# Designing a minibinder for an ESAT-6-like protein

The target was an ESAT-6-like protein from Gryllotalpicola.

Target sequence: MTTFQVDSTAVLDATRSAQATLEQLRGDAAHLTATLTALQGSWSGQAASAFQQVLAGWTATQRTIETQMGQLQQVLTSAAQQYQESELRNYQMFAAGL

Starting binder sequence: DNDPNVPSLVKVMRAAGPPGQDEEIAKLQSKTASIHAKITKQIAKITKLANKMKDGKKKKKLLKILKKLQKSIDKLVAQMQ

Structure prediction before any mutation:
């Protein structure tokens, strides 16, 4: 009665939730970049110089974290596939009656 | 503040139990922590600039986006705890 583990389903659900959060994070980072870029002309004098330093720092950071987010996405995708494969294998063995 | 009763991915992977997951969990935690540190540092710098802006729609929009970005990375970190 309890031969199929609920833990595999829970891991898949948690992985998909983390993937959705990662996509939200990517979108929020892009939205910040767009918002800062739109504000670029709103500054003058020393304030414009300070703004340009902040924008440059954020833009460099966004490029760095895009690589890390891509790597994180690959780990999440691999985990999801591994647990999905395990569920399919268990089902096939169970259905075969061997 | 985003507090649904959903278990973290790391806690669920540990409860699922197969050996060899520790390296994958470490990768998830390490990459998430690095992203969190970088974003939080930049949010602090941008927030200081935003607080010097005149009160108005542009300031409110920027602070709202910074808050939303912080919430998104905080949620991802929580999912890896």
């Amino acid at each position: 009665m309890t031969t199929f583990q609920v833990d595999s389903t829970a891991v898949l659900d948690a992985t998909r939730s983390a993937q959705a959060t990662l996509e939200q994070l990517r979108g929020d980072a892009a939205h910040l970049t767009a918002t800062l870029t739109a504000l670029q002309g709103s500054w003058s004098g020393q304030a414009a110089s300070a703004f340009q330093q902040v924008l440059a720092g954020w833009t460099a950071t966004q490029r760095t974290i895009e690589t890390q987010m891509g790597q994180l996405q690959q780990v999440l995708t691999s985990a999801a596939q591994q647990y999905q494969e395990s569920e399919l294998r268990n089902y096939q063995m169970f259905a075969a009656g061997l | 503040d985003n507090d649904p009763n959903v278990p973290s991915l790391v806690k669920v992977m540990r409860a699922a139990g197969p050996p060899g997951q520790d390296e994958e969990i470490a990768k998830l935690q390490s990459k998430t922590a690095s992203i969190h540190a970088k974003i939080t540092k930049q949010i602090a710098k941008i927030t200081k600039l935003a607080n010097k802006m005149k009160d108005g729609k542009k300031k409110k929009k920027l602070l709202k986006i910074l808050k939303k970005l912080q919430k998104s990375i905080d949620k991802l970190v929580a999912q890896m705890q």

All structures and binding outcomes described here were computed, not measured.

## 1. Q21I

With Q21I, the binder was predicted to bind about as well as its parent, the starting design. Q21, in the binder's second helix, had hydrogen-bonded to target Y83. Isoleucine rested against that tyrosine instead, while binder M13 gained contact and a backbone hydrogen bond with it. The gains may have balanced the loss, and the parent was kept.

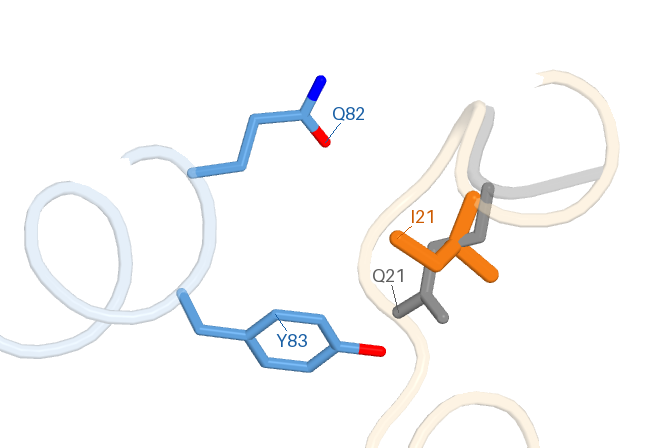
Q21I near target Q82 and Y83, with the old side chain in gray, the new one in orange and target residues in blue. Throughout, dashed lines are the polar contacts of just the one model drawn; some don't hold up in repeat predictions, and the text doesn't count them.

## 2. L69S

The L69S design was expected to bind far more weakly than the parent. From the binder's third helix, L69 had lain against target D28, A29 and W58, whereas serine only grazed target L25, D28 and L32. Binder Q42 also lost its hydrogen bond to target T61. The small polar side chain probably left a hydrophobic space unfilled.

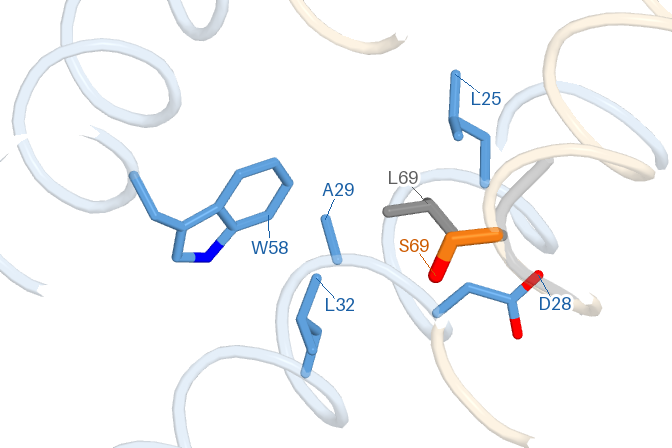
L69S among target L25, D28, A29, L32 and W58.

## 3. I65T

Applied to this binder, I65T was predicted to benefit binding. The third-helix isoleucine had touched target H31, L32 and T35; threonine kept H31 and L32. Elsewhere, binder K31 gained contact with target L72, and binder L62 with target L39. A smaller, more polar residue may have suited this partly polar patch. The I65T design became the parent.

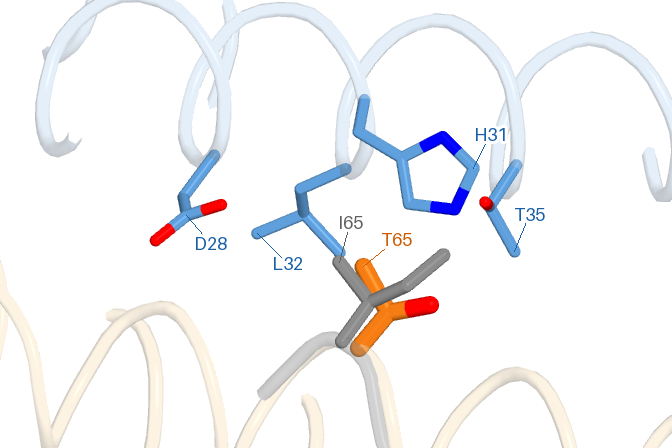
I65T beside target D28, H31, L32 and T35.

## 4. L76R

With L76R, predicted binding was far worse. Binder L76, in the third helix, had sat against target T21. The arginine design could not be placed reliably on the target, so its contacts were unknown. A long, charged side chain may have been hard to accommodate where leucine had fitted.

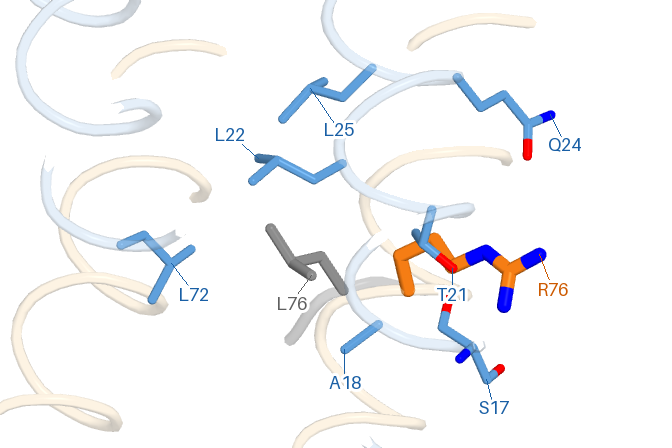
L76R overlaid on the parent's pose, near target A18, T21, L22 and L25.

## 5. L28E

The L28E design was expected to bind more weakly than the parent. In the second helix, L28 had met target V75 and L76. Glutamate touched target L72 and V75 instead, and the contacts of the binder's first helix rearranged. Placing a carboxylate among these nonpolar residues probably cost hydration without supplying a charged partner.

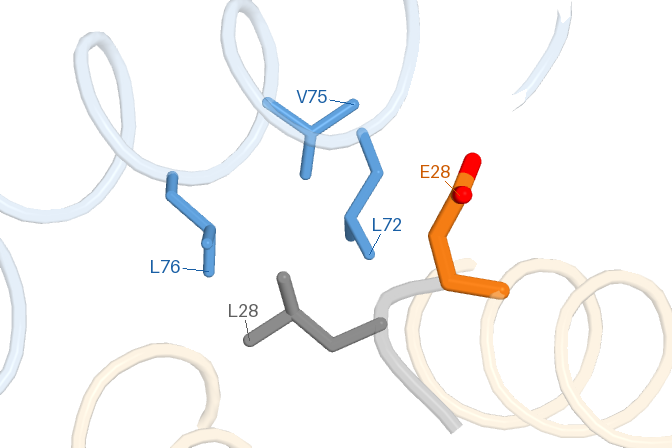
L28E beside target L72, V75 and L76.

## 6. Q79N

Q79N was predicted to be detrimental to binding. Near the end of the third helix, Q79 had hydrogen-bonded to target S17 and T21 and touched A18. Asparagine, shorter by a methylene group, kept the interactions with A18 and T21 but lost the bond to S17, suggesting that reach mattered here.

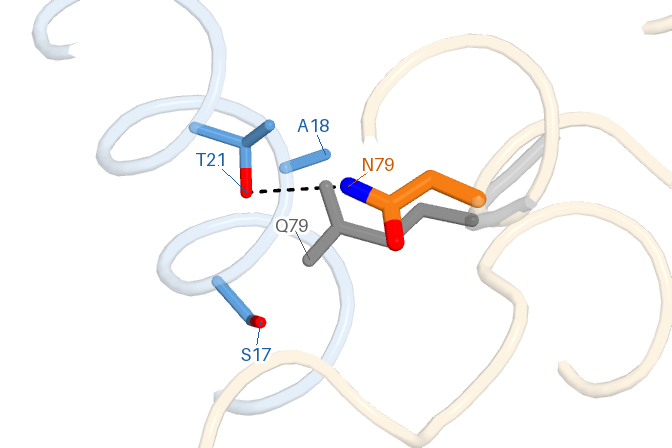
Q79N facing target S17, A18 and T21.

## 7. T65E

With T65E, the binder was predicted to bind about equally well. Threonine had contacted target H31 and L32; glutamate kept H31, left L32 and hydrogen-bonded to target T35. Binder L62 lost contact with target L39. The result fitted a site receptive to polar groups, but the parent retained threonine.

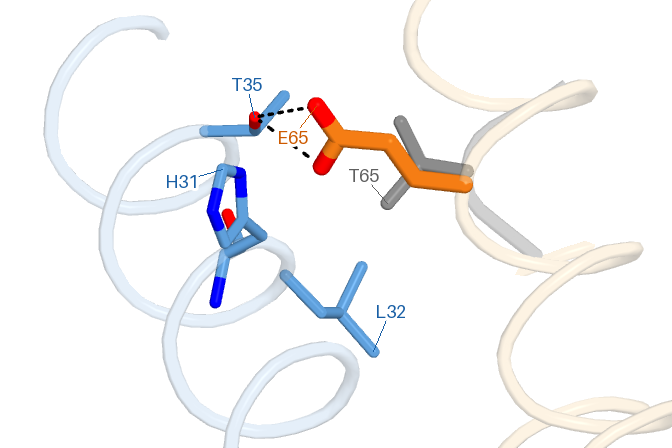
T65E alongside target H31, L32 and T35.

## 8. K31Q

The K31Q design was expected to bind on par with the parent. In the second helix, K31 had hydrogen-bonded to target Q71 and leaned on Q71 and L72. Glutamine preserved that bond and the L72 contact and added a hydrogen bond to target Q68. The extra bond may have done little more than replace one to water.

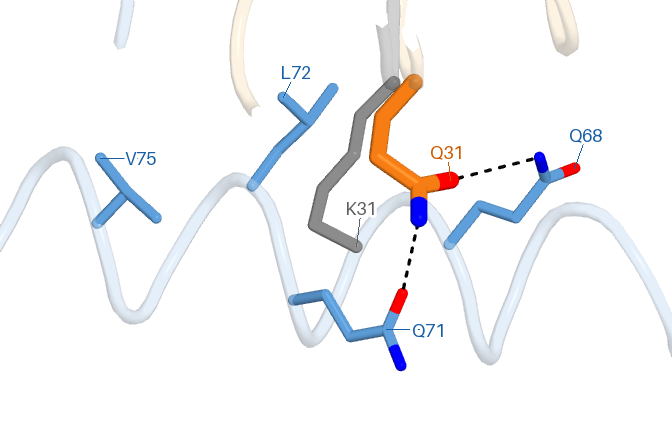
K31Q near target Q68, Q71, L72 and V75.

## 9. T65K

Applied to the parent, T65K was predicted to impair binding. Lysine retained threonine's contacts with target H31 and L32 and added T35, so the contacts alone did not explain the decline. Since glutamate had been tolerated, length seemed a less likely cause than positive charge beside the target histidine.

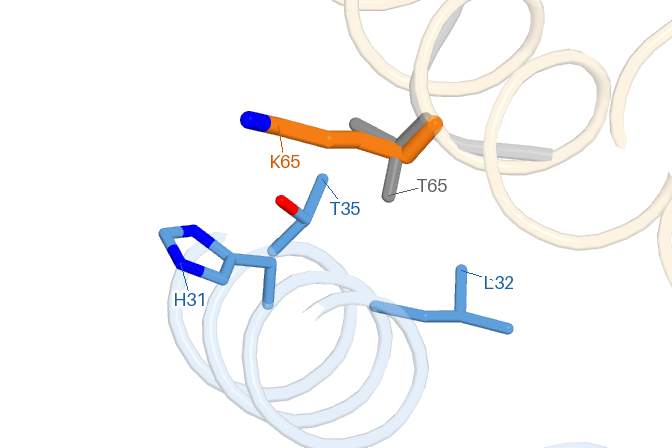
T65K alongside target H31, L32 and T35.

## 10. L49I

With L49I, predicted binding stayed about the same. Late in the second helix, L49 had nestled against target W43, F51 and V54. Isoleucine lost F51 but held the others, apparently preserving enough hydrophobic contact despite its different branching.

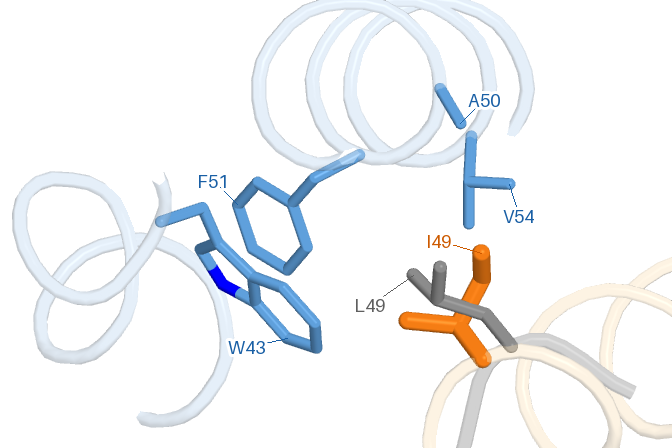
L49I among target W43, A50, F51 and V54.

## 11. E24Q

The E24Q design was expected to bind much like the parent. E24, in the second helix, had only brushed target V75, S78 and Q82. Glutamine hydrogen-bonded to target S78 and Q82 and touched A79. As at binder position 31, additional hydrogen bonds brought no clear predicted advantage.

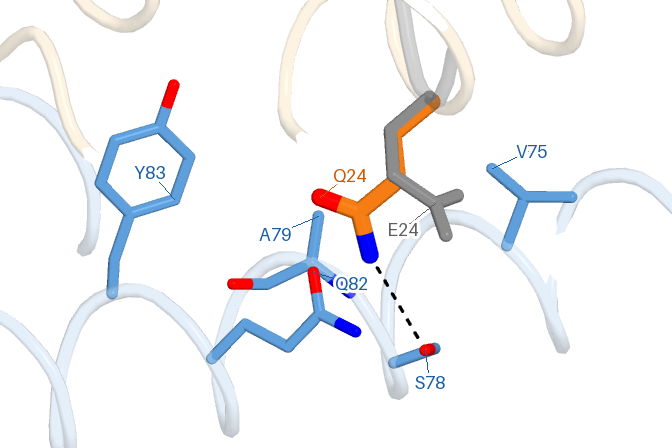
E24Q near target V75, S78, A79 and Q82.

## 12. L69G

L69G was predicted to be highly detrimental to binding. Leucine's close fit against target D28, A29 and W58 gave way to marginal contact with L25 and D28, and binder Q42 again lost its hydrogen bond to target T61. Glycine can also destabilize a helix, but the similar result with serine pointed to lost hydrophobic bulk as the shared cause.

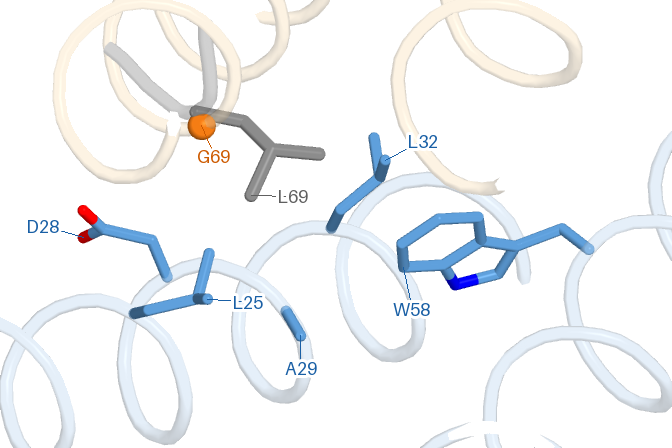
L69G among target L25, D28, A29, L32 and W58.

## 13. L62N

With L62N, the binder was predicted to bind far worse. In the parent, this third-helix leucine had rested on target T35 and L39. No dependable bound arrangement emerged for the asparagine design. Its polar amide was probably a poor replacement against this largely nonpolar surface, and it may also have weakened the helix.

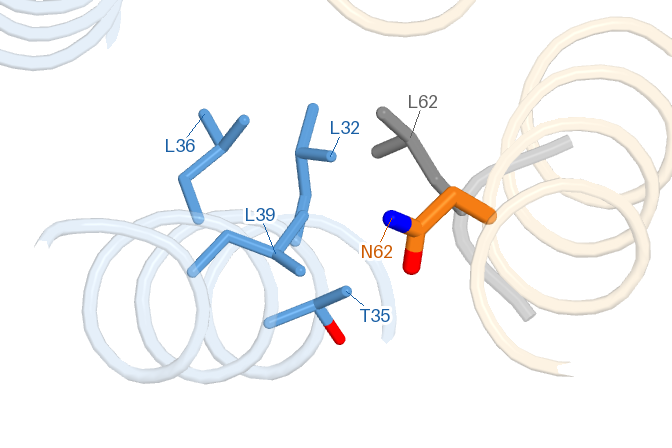
L62N overlaid on the parent's pose, near target L32, T35, L36 and L39.

## 14. Q79M

The Q79M design was expected to bind more strongly than the parent. Methionine gave up glutamine's hydrogen bonds to target S17 and T21 but lay along S17, A18 and T21. Together with Q79N, this suggested that spanning the patch mattered more than hydrogen bonding to it. This design, carrying I65T and Q79M, became the parent.

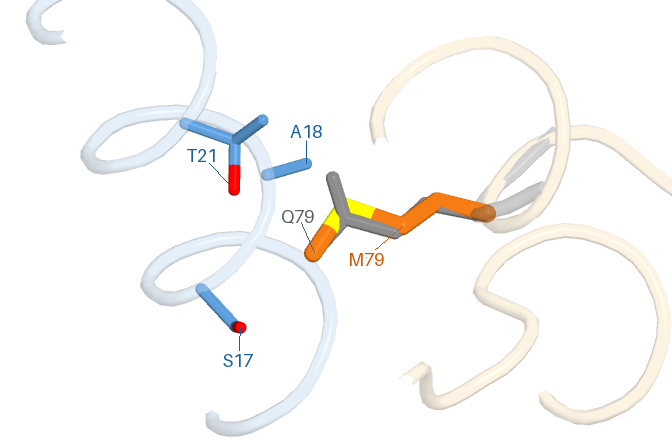
Q79M facing target S17, A18 and T21.

## 15. P18L

Applied to the new parent, P18L was predicted to be neutral for binding. P18, in the loop between the binder's first and second helices, had touched target Y83; leucine also reached Q82 and S86. Binder M13 gained a backbone hydrogen bond to target Y83, while binder Q21 switched its bond from Y83 to Q82. This region appeared to accept alternative arrangements, and proline was retained.

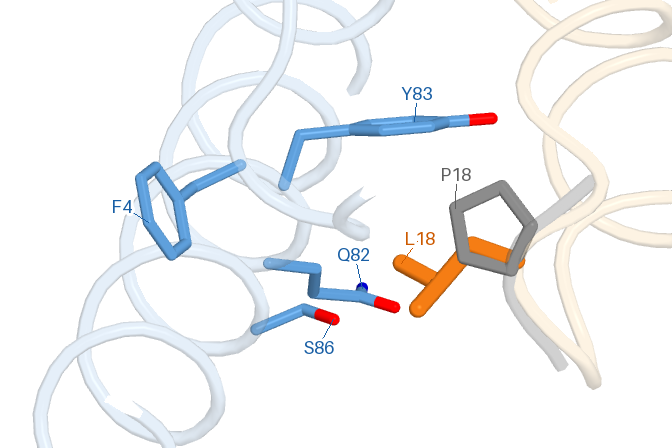
P18L near target F4, Q82, Y83 and S86.

## 16. K31Y

With K31Y, the binder was predicted to bind about as well as the parent. Tyrosine lost lysine's hydrogen bond to target Q71 but stayed against that residue and also met target L72. Contact from the ring may have compensated for the missing bond.

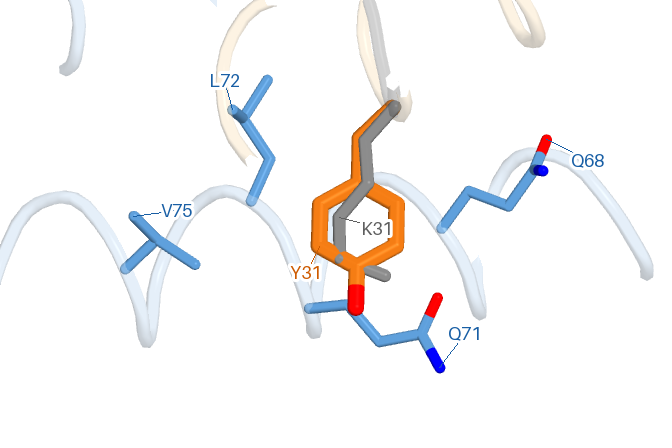
K31Y near target Q68, Q71, L72 and V75.

## 17. V12A

The V12A design was expected to roughly match the parent in binding. V12, in the first helix, had contacted target A10 and V11, and alanine still did so. Valine's extra bulk therefore seemed dispensable.

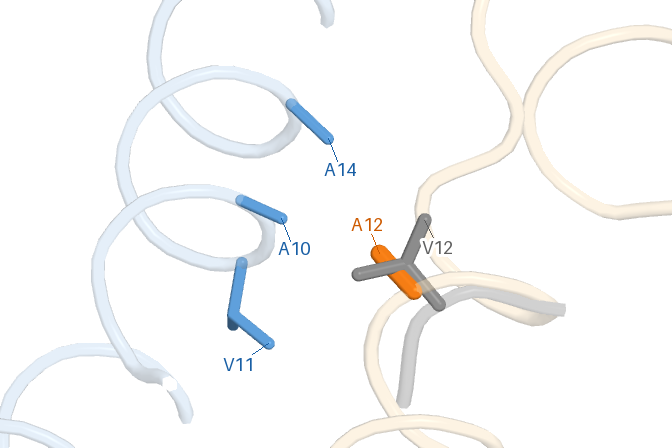
V12A beside target A10, V11 and A14.

## 18. T32I

T32I was predicted to harm binding severely. In the second helix, T32 had scarcely reached target L72, whereas isoleucine pressed against it. Binder P18 and Q21 lost their interactions with target Y83, and binder K27 lost target V75. Meanwhile, binder K68 gained a salt bridge to target D28, and binder Q42 a hydrogen bond to the backbone of target W58. The larger side chain may have shifted the binder's seating, although these mixed changes did not clearly explain so large a decline.

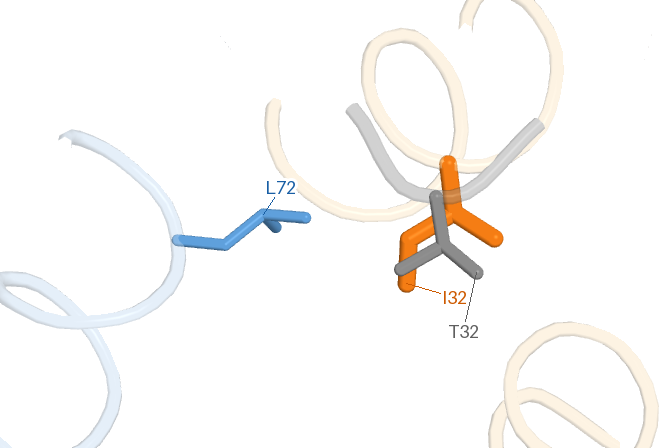
T32I beside target L72.

## The final design and what the target favored

The best design carried I65T and Q79M. It was predicted to bind better than the starting binder, and its interface was modelled with confidence.

Final binder sequence: DNDPNVPSLVKVMRAAGPPGQDEEIAKLQSKTASIHAKITKQIAKITKLANKMKDGKKKKKLLKTLKKLQKSIDKLVAMMQ

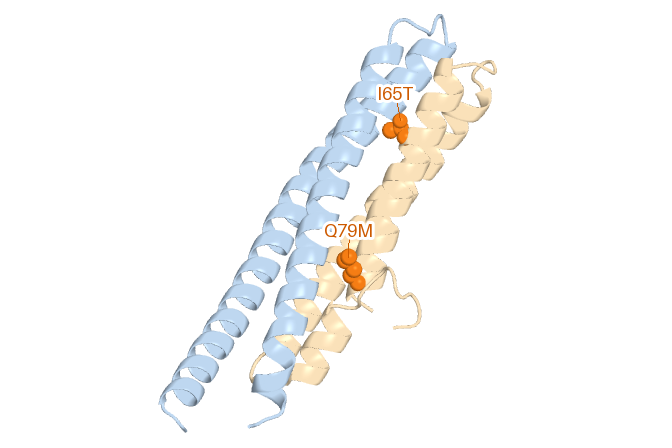
The final complex, with the target in pale blue, the binder in pale orange and the side chains introduced by I65T and Q79M as orange spheres.

The predictions favored keeping leucine at binder positions 28, 62, 69 and 76, facing target V75 and L76, T35 to L39, A29 and W58, and T21, respectively. Binder I35, I39, I46, M53, L66 and I73 extended the modelled hydrophobic interface, and binder Q42 hydrogen-bonded to target T61, but these positions were never varied.

At binder position 79, the predictions preferred long, nonpolar methionine to glutamine, and glutamine to the shorter asparagine. At position 65, they favored threonine, with glutamate comparable and isoleucine and lysine poorer. Position 49 accepted leucine or isoleucine, and positions 12, 18, 21, 24 and 31 tolerated the substitutions tried without clear gain, even when hydrogen bonds were added.

The changes to avoid, according to the predictions, were a very small residue at binder position 69, polar asparagine at 62, a negative charge at 28, a long positive side chain at 65 or 76, and the added bulk of isoleucine at 32.